A minibinder against a polyketide cyclase

The target was a polyketide cyclase with this sequence: MITVAGTVSSPLGAEEAFNYLSAFEHTAEWDPGTPVVKKLSEGPVAVGHRYHAEAEFRGKRQTLIYEVVELTGNHIKLRGENKTVISEDSIDVSPDGTGCTVQYTAEFQLKGALRLIEPFMKPAFMSLRDPAMNGLKSALDARAGR

The starting binder was a three-helix protein of 72 residues: SNHASFHSLLFGMAYQPDFLDAVDDFDKADKEYESIDDDDEDKEEALKKLIAAGKKVIKEMNDFVEKMKKEQ

Predicted starting complex, target first:
């Protein structure tokens, strides 16, 4: 398993930040790499709810199904899967003065023969941590400026 | 400036035909290697093919990551 984690600070209050980040159907509003997220389940967010996401890279789209597997007032975990990996993405929001601290944790379980070369794949995943965390901070800062 | 998410590596690789082909070849080489008895003379050649296929997956992954860094 490959684990990539980081934290950012935001001037948003913790409740506001968590409400934005846990409303996964709104991801398309702040993540340009995910232009479509459609909720497949009815009602307010809950464990077992599923989402149809379309990720876009260089003009091509790939479909993923995400499922909420953990939810509290300040924590959400979603599980996604394709033919090469199982991913679990966790968001944890803690108060920090009048703002918050957001921890994003991605866990990748490799499938099939890729498990044999996991130690060689880990550096590539780790090299994208800082750019991804900077992107998350930029999204939160833009919302705070509204 | 542009940002990347943790999903950029996963989704970007899924859209790279050369990477997906390399993963498919690696899975096939692994199944072939595992299907050969340990005392079979063909096992050593199957292991060489498996290692070569695994190296190609790593190369395609590293090439993709380098493209992502240059496009920031």
């Amino acid at each position: 398993m490959i684990t990539v984690a980081g934290t950012v600070s935001s001037p948003l209050g913790a409740e506001e930040a968590f409400n934005y980040l846990s409303a996964f159907e709104h991801t398309a509003e702040w993540d340009p790499g995910t232009p479509v997220v459609k909720k497949l389940s009815e009602g307010p967010v809950a464990v077992g709810h599923r989402y149809h996401a379309e990720a876009e890279f260089r003009g091509k789209r790939q479909t993923l199904i995400y499922e909420v597997v953990e939810l509290t007032g300040n924590h959400i975990k979603l599980r996604g899967e394709n033919k090469t990996v199982i991913s679990e993405d966790s968001i944890d929001v803690s108060p920090d003065g009048t703002g918050c601290t957001v921890q994003y944790t991605a866990e990748f379980q490799l499938k099939g023969a890729l498990r044999l070369i996991e130690p060689f794949m880990k550096p590539a995943f780790m090299s994208l941590r800082d750019p991804a965390m900077n992107g998350l901070k930029s999204a939160l800062d833009a919302r705070a400026g509204r | 400036s542009n940002h990347a998410s943790f999903h950029s590596l996963l989704f970007g690789m899924a859209y790279q035909p050369d990477f997906l082909d390399a993963v498919d070849d690696f899975d096939k080489a692994d199944k072939e290697y595992e299907s050969i008895d340990d005392d079979d003379e063909d096992k050593e050649e199957a292991l060489k093919k498996l290692i070569a296929a695994g190296k190609k997956v790593i190369k395609e992954m590293n090439d993709f990551v380098e493209k992502m860094k240059k496009e920031q």

Binder helix 1 lay against a surface mixing hydrophobic target residues, such as L64 and L128, with polar ones, such as Q62 and D89. Helices 2 and 3 covered the largely nonpolar target stretch from A113 to A124, and the end of helix 3 reached target F57 and R58. All structures and binding changes came from computer prediction, with nothing measured in a laboratory. Each design was compared with the parent sequence, meaning the best one so far.

The first swap, V57I, enlarged a helix 3 valine that rested on target I117. It was computed to be unfavorable. The isoleucine reached target M121 as well, but binder I58 lost I117 and binder D27 lost its hydrogen bond to the target A113 backbone. The extra bulk may have displaced its neighbors.

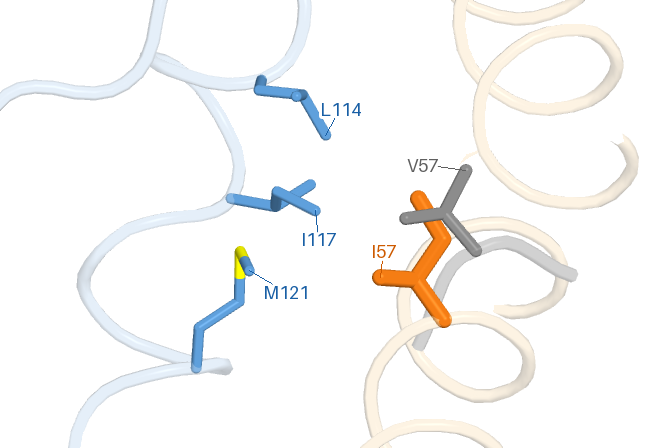
V57I beside target L114, I117 and M121, with the old side chain gray, the new one orange and target residues blue. Only one of the repeated predictions is pictured each time, with dashes for its possible hydrogen bonds; the discussion ignores those that don't recur across predictions.

H7F replaced a helix 1 histidine that hydrogen-bonded to target D89. The calculation disfavored it. The phenylalanine met target F24 and T27, but its ring cannot form that bond, and the new packing apparently did not compensate.

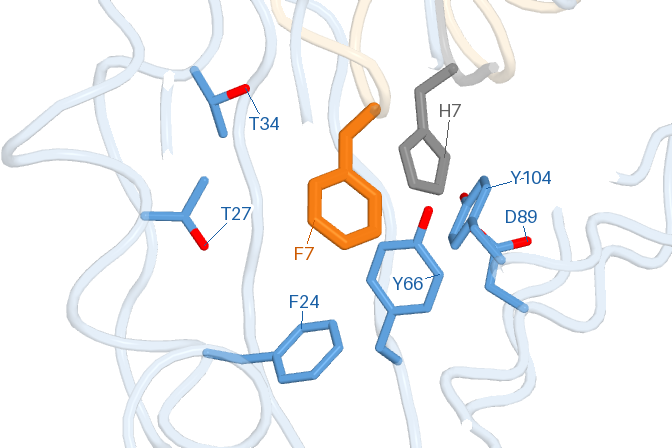
H7F among target F24, T27, T34, Y66 and D89.

F6L/D27N changed a helix 1 ring lying against target Y104, A132 and M133, along with the helix 2 aspartate bonded to target A113. The pair was computed to be unfavorable. The leucine touched target L136 instead, the asparagine only grazed its surroundings, and binder E71 lost its salt bridge to target R58. Leucine may have filled the ring's space poorly, although this design could not separate the swaps.

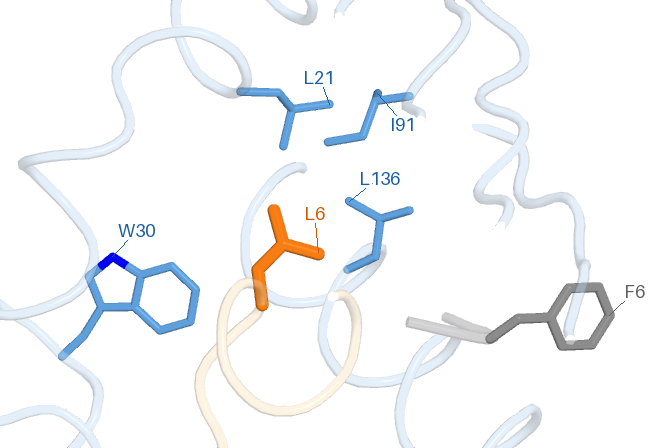
F6L near target L21, W30, I91 and L136, with the old binder overlaid on the new pose.

F11A/V57T removed a helix 1 ring that contacted target L64 and Y66, and placed a hydroxyl beside target I117. The calculation favored this design, which became the parent sequence. The alanine sat against target A55 and Q62, and the threonine kept I117. Binder F6 gained target F108 and L128, while binder H7 gained a hydrogen bond to target T34. A smaller residue 11 may have let helix 1 settle more closely, but neither swap was tested alone.

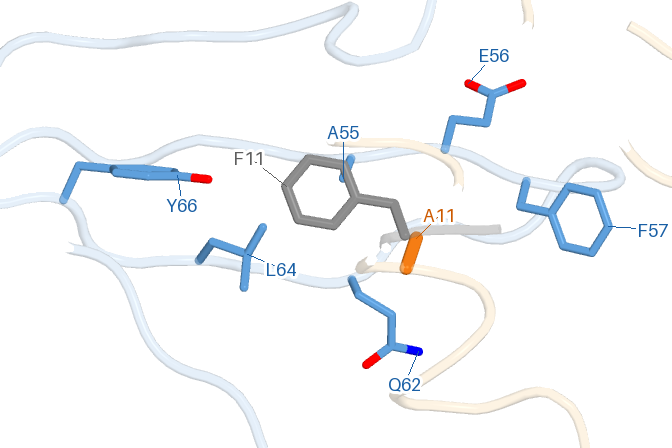
F11A with target A55, F57, Q62, L64 and Y66.

In the loop after helix 1, Q16D replaced a glutamine that only brushed target F57 and R58. The swap was computed to be favorable and was carried forward. The aspartate lay against F57 and formed a salt bridge with R58, so pairing opposite charges probably explained the gain.

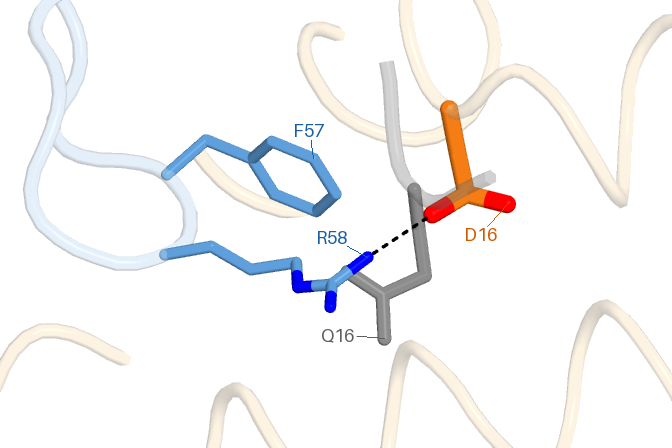
Q16D beside target F57 and R58.

L10M/A14L altered two helix 1 residues. Binder L10 had nestled against target V85, S87 and F108, with a backbone hydrogen bond to target N82, which binder A14 also touched. The design was strongly disfavored by the calculation. The binder shifted: the methionine reached toward target V4, L128 and A132, the new leucine met target V85, F108 and F125, and binder F6 lost target V4, A106 and F108. The longer side chains seem to have competed for the space that F6 had filled.

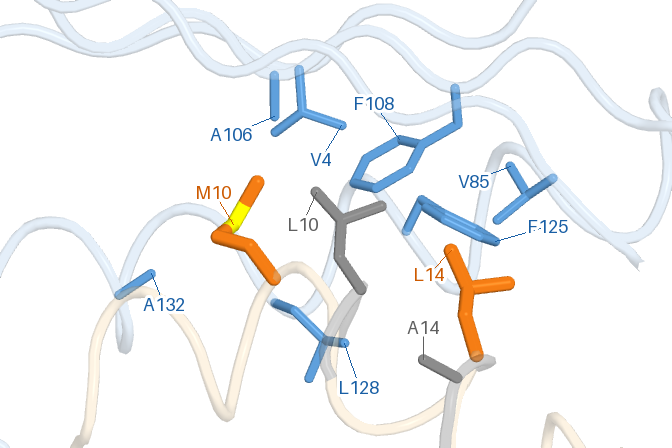
L10M/A14L among target V4, V85, F108, F125 and L128, with the old binder overlaid on the new pose.

H7Y returned to the histidine, which now hydrogen-bonded to target D31, T34 and Y66 and touched target L64. It was computed to be highly unfavorable. The binder could not be placed reliably, so no new contacts could be read. Together with H7F, this suggested that the site suited a compact polar ring, and that a hydroxyl on a larger ring was no substitute.

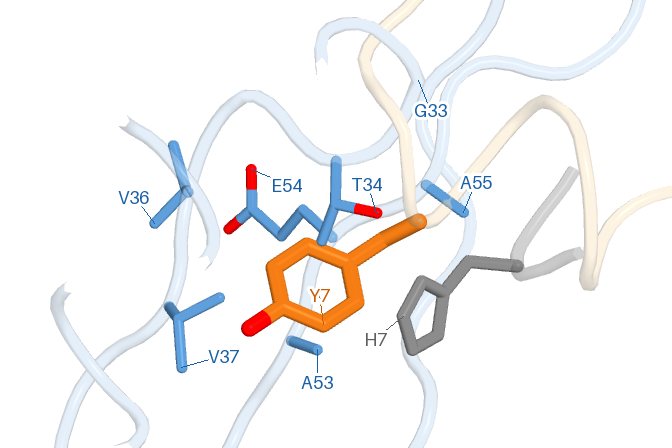
H7Y overlaid on the earlier design's pose, near target G33, T34, V36 and A55.

F19Y/I58M changed a helix 2 phenylalanine touching target L114 and M121 and a helix 3 isoleucine touching target I117 and F120. The calculation disfavored the combination. The tyrosine kept only M121 and the methionine only F120. Thinner coverage of this nonpolar stretch was a plausible cause, and either swap could have been responsible.

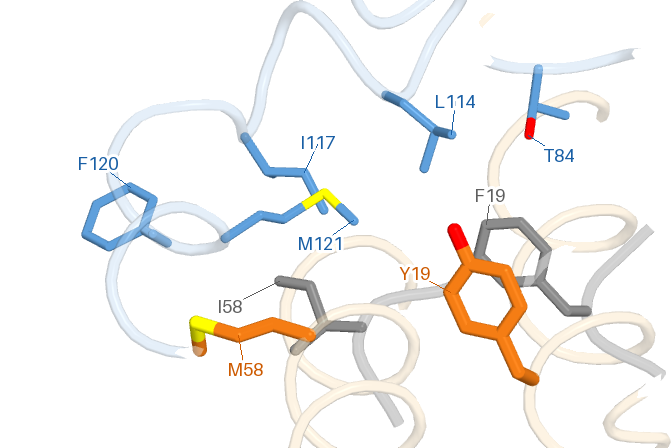
F19Y/I58M with target L114, I117, F120 and M121.

F26K put lysine where a helix 2 ring had covered target A113, L116 and I117. The computed effect was strongly unfavorable. The lysine touched A113 and hydrogen-bonded to its backbone, but it left L116 and I117, and binder D27 lost its own bond to A113. A flexible, charged chain was probably a poor cover for this hydrophobic patch.

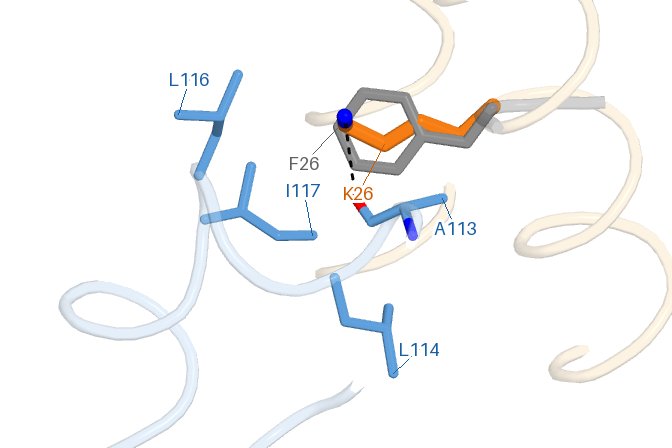
F26K beside target A113, L114, L116 and I117.

L9E/A14S made helix 1 more polar where the leucine had met target F125 and L128 and the alanine had met target N82. The calculation heavily disfavored it. The serine hydrogen-bonded to N82, but the glutamate lost F125, and binder F6 and H7 lost target F108 and T34, respectively. A charge among hydrophobic residues was the likelier cost, although the serine may have contributed.

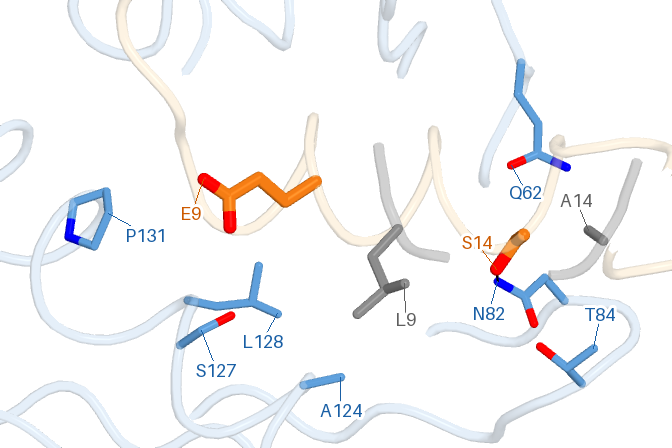
L9E/A14S near target Q62, N82, A124 and L128.

F19L exchanged the ring against target L114 and M121 for a smaller aliphatic group. This was computed to be very unfavorable. The leucine made no lasting contact with the target, and binder M13 lost its backbone hydrogen bond to target T84. Hydrophobicity alone seemed insufficient here without the reach of the ring.

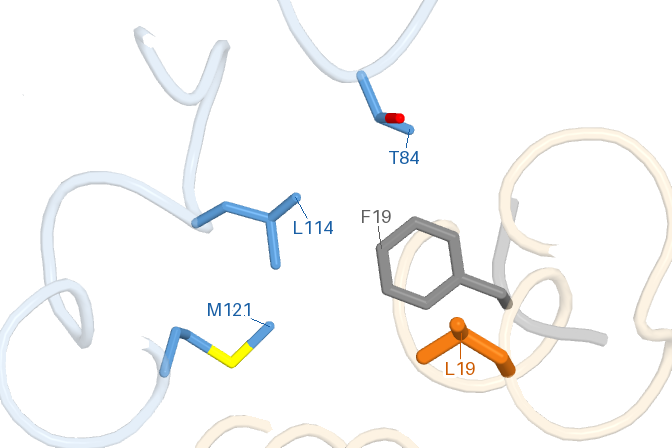
F19L with target T84, L114 and M121.

In helix 3, M61F replaced a methionine lying on target M121 and F125. The swap was favored by the calculation and entered the parent sequence. The phenylalanine rested on target M121 and A124, while binder M13 gained contact with M121 and binder F19 lost it. A broad, rigid ring may have fitted this helical surface better than a flexible chain.

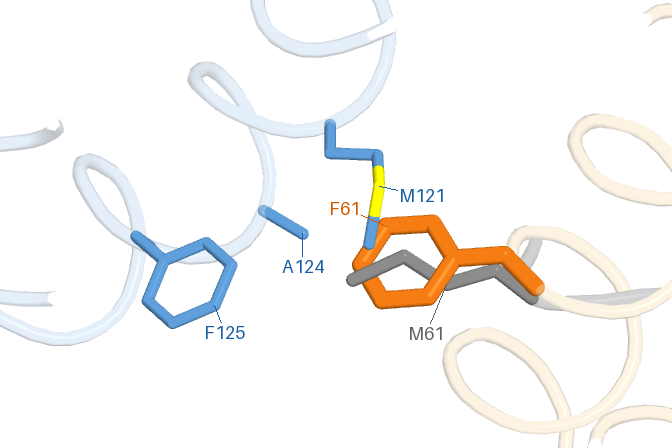
M61F beside target M121, A124 and F125.

D27N, now alone, removed the charge from the residue bonded to the target A113 backbone. Predicted binding was essentially unchanged. The asparagine kept the hydrogen bond, so the charge appeared dispensable. This pointed to F6L as the liability in the earlier pair, though the parent sequence had since changed.

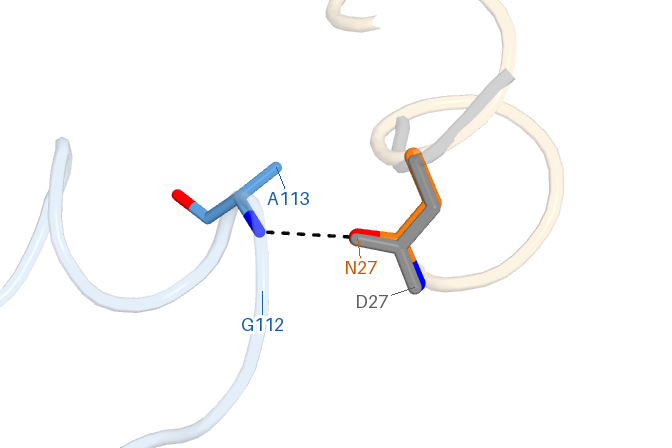
D27N next to target G112 and A113.

E71Q neutralized a glutamate at the end of helix 3 that by then touched target R58 without a salt bridge. The calculation was indifferent to it. The glutamine kept the contact and bonded to the R58 backbone, while binder S5 lost a hydrogen bond to target D31, perhaps an even trade.

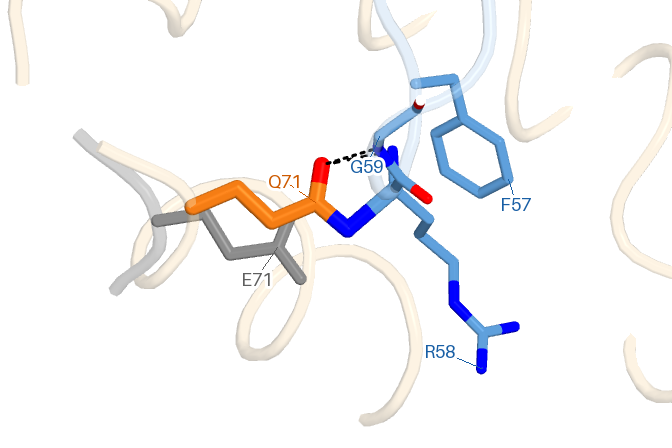
E71Q with target F57, R58 and G59.

E45K reversed the charge of a helix 3 residue that had no consistent target partner. It was computed to be neutral. The lysine also stayed clear of the target, which probably explained the lack of effect.

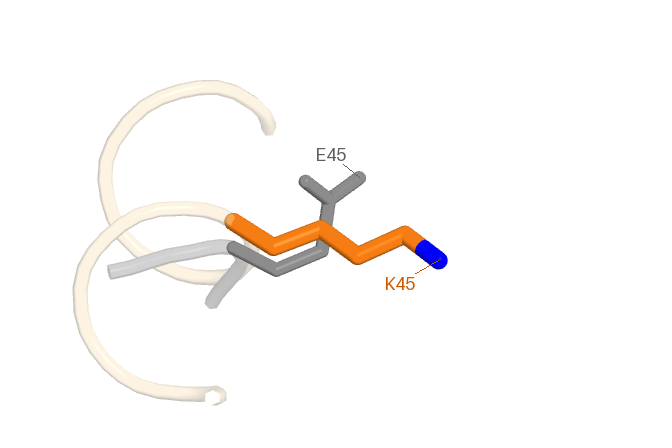
E45K, with no target residue near enough to draw.

E66K/E71Q combined another helix 3 charge reversal outside the interface with the swap beside target R58. The calculation neither favored nor disfavored it. Neither new residue held a contact, suggesting that the touch between binder residue 71 and R58 contributed little.

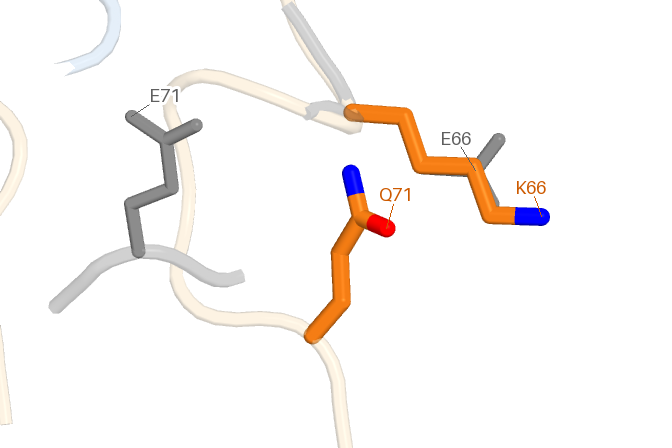
E66K/E71Q, with the old binder overlaid on the new pose and no target residue near enough to draw.

F61Y added a hydroxyl to the ring on target M121 and A124. The computed result was about the same, and the parent sequence was retained. The tyrosine kept both contacts and bonded to the M121 backbone, and binder F19 regained M121. The ring presumably did the work, since a new hydrogen bond often only replaces one made with water.

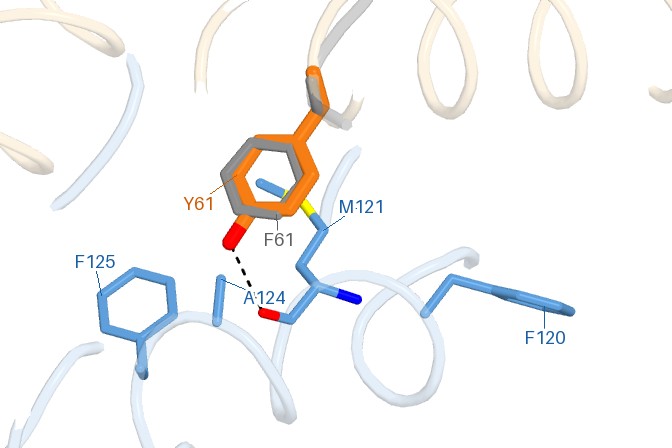
F61Y among target F120, M121, A124 and F125.

The best design carried F11A/Q16D/V57T/M61F and was computed to be far more favorable than the start, with a confidently predicted interface. Its sequence was: SNHASFHSLLAGMAYDPDFLDAVDDFDKADKEYESIDDDDEDKEEALKKLIAAGKKTIKEFNDFVEKMKKEQ

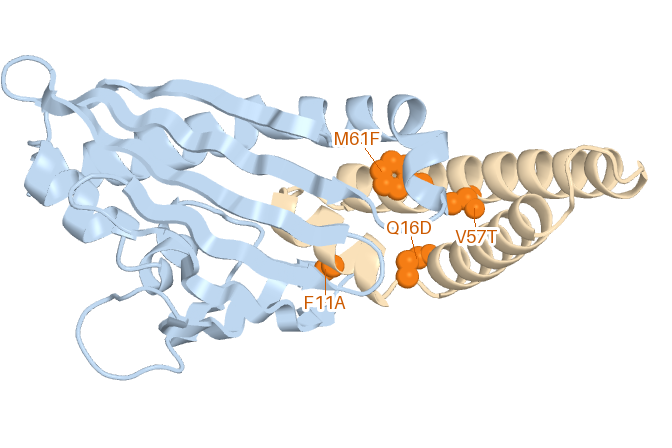
The whole final complex, with the target pale blue, the binder pale orange and the side chains of F11A/Q16D/V57T/M61F as orange spheres.

The predictions favored a binder that covered the target's nonpolar stretch from A113 to A124 with aromatic rings: phenylalanine at binder positions 19 and 26, and phenylalanine or tyrosine at 61. They also favored histidine at 7, amid target D31, T34 and Y66, and aspartate at 16, opposite target R58. Paired swaps gave less direct support for keeping binder F6, L9, L10, A14 and I58, and for alanine at 11 together with threonine at 57. The changes to avoid were larger rings at 7, leucine at 19, lysine at 26, extra bulk at 57 and, probably, a charge at 9 or crowding around 10 and 14. The charge changes tried at 27, 45, 66 and 71 made little difference to predicted binding.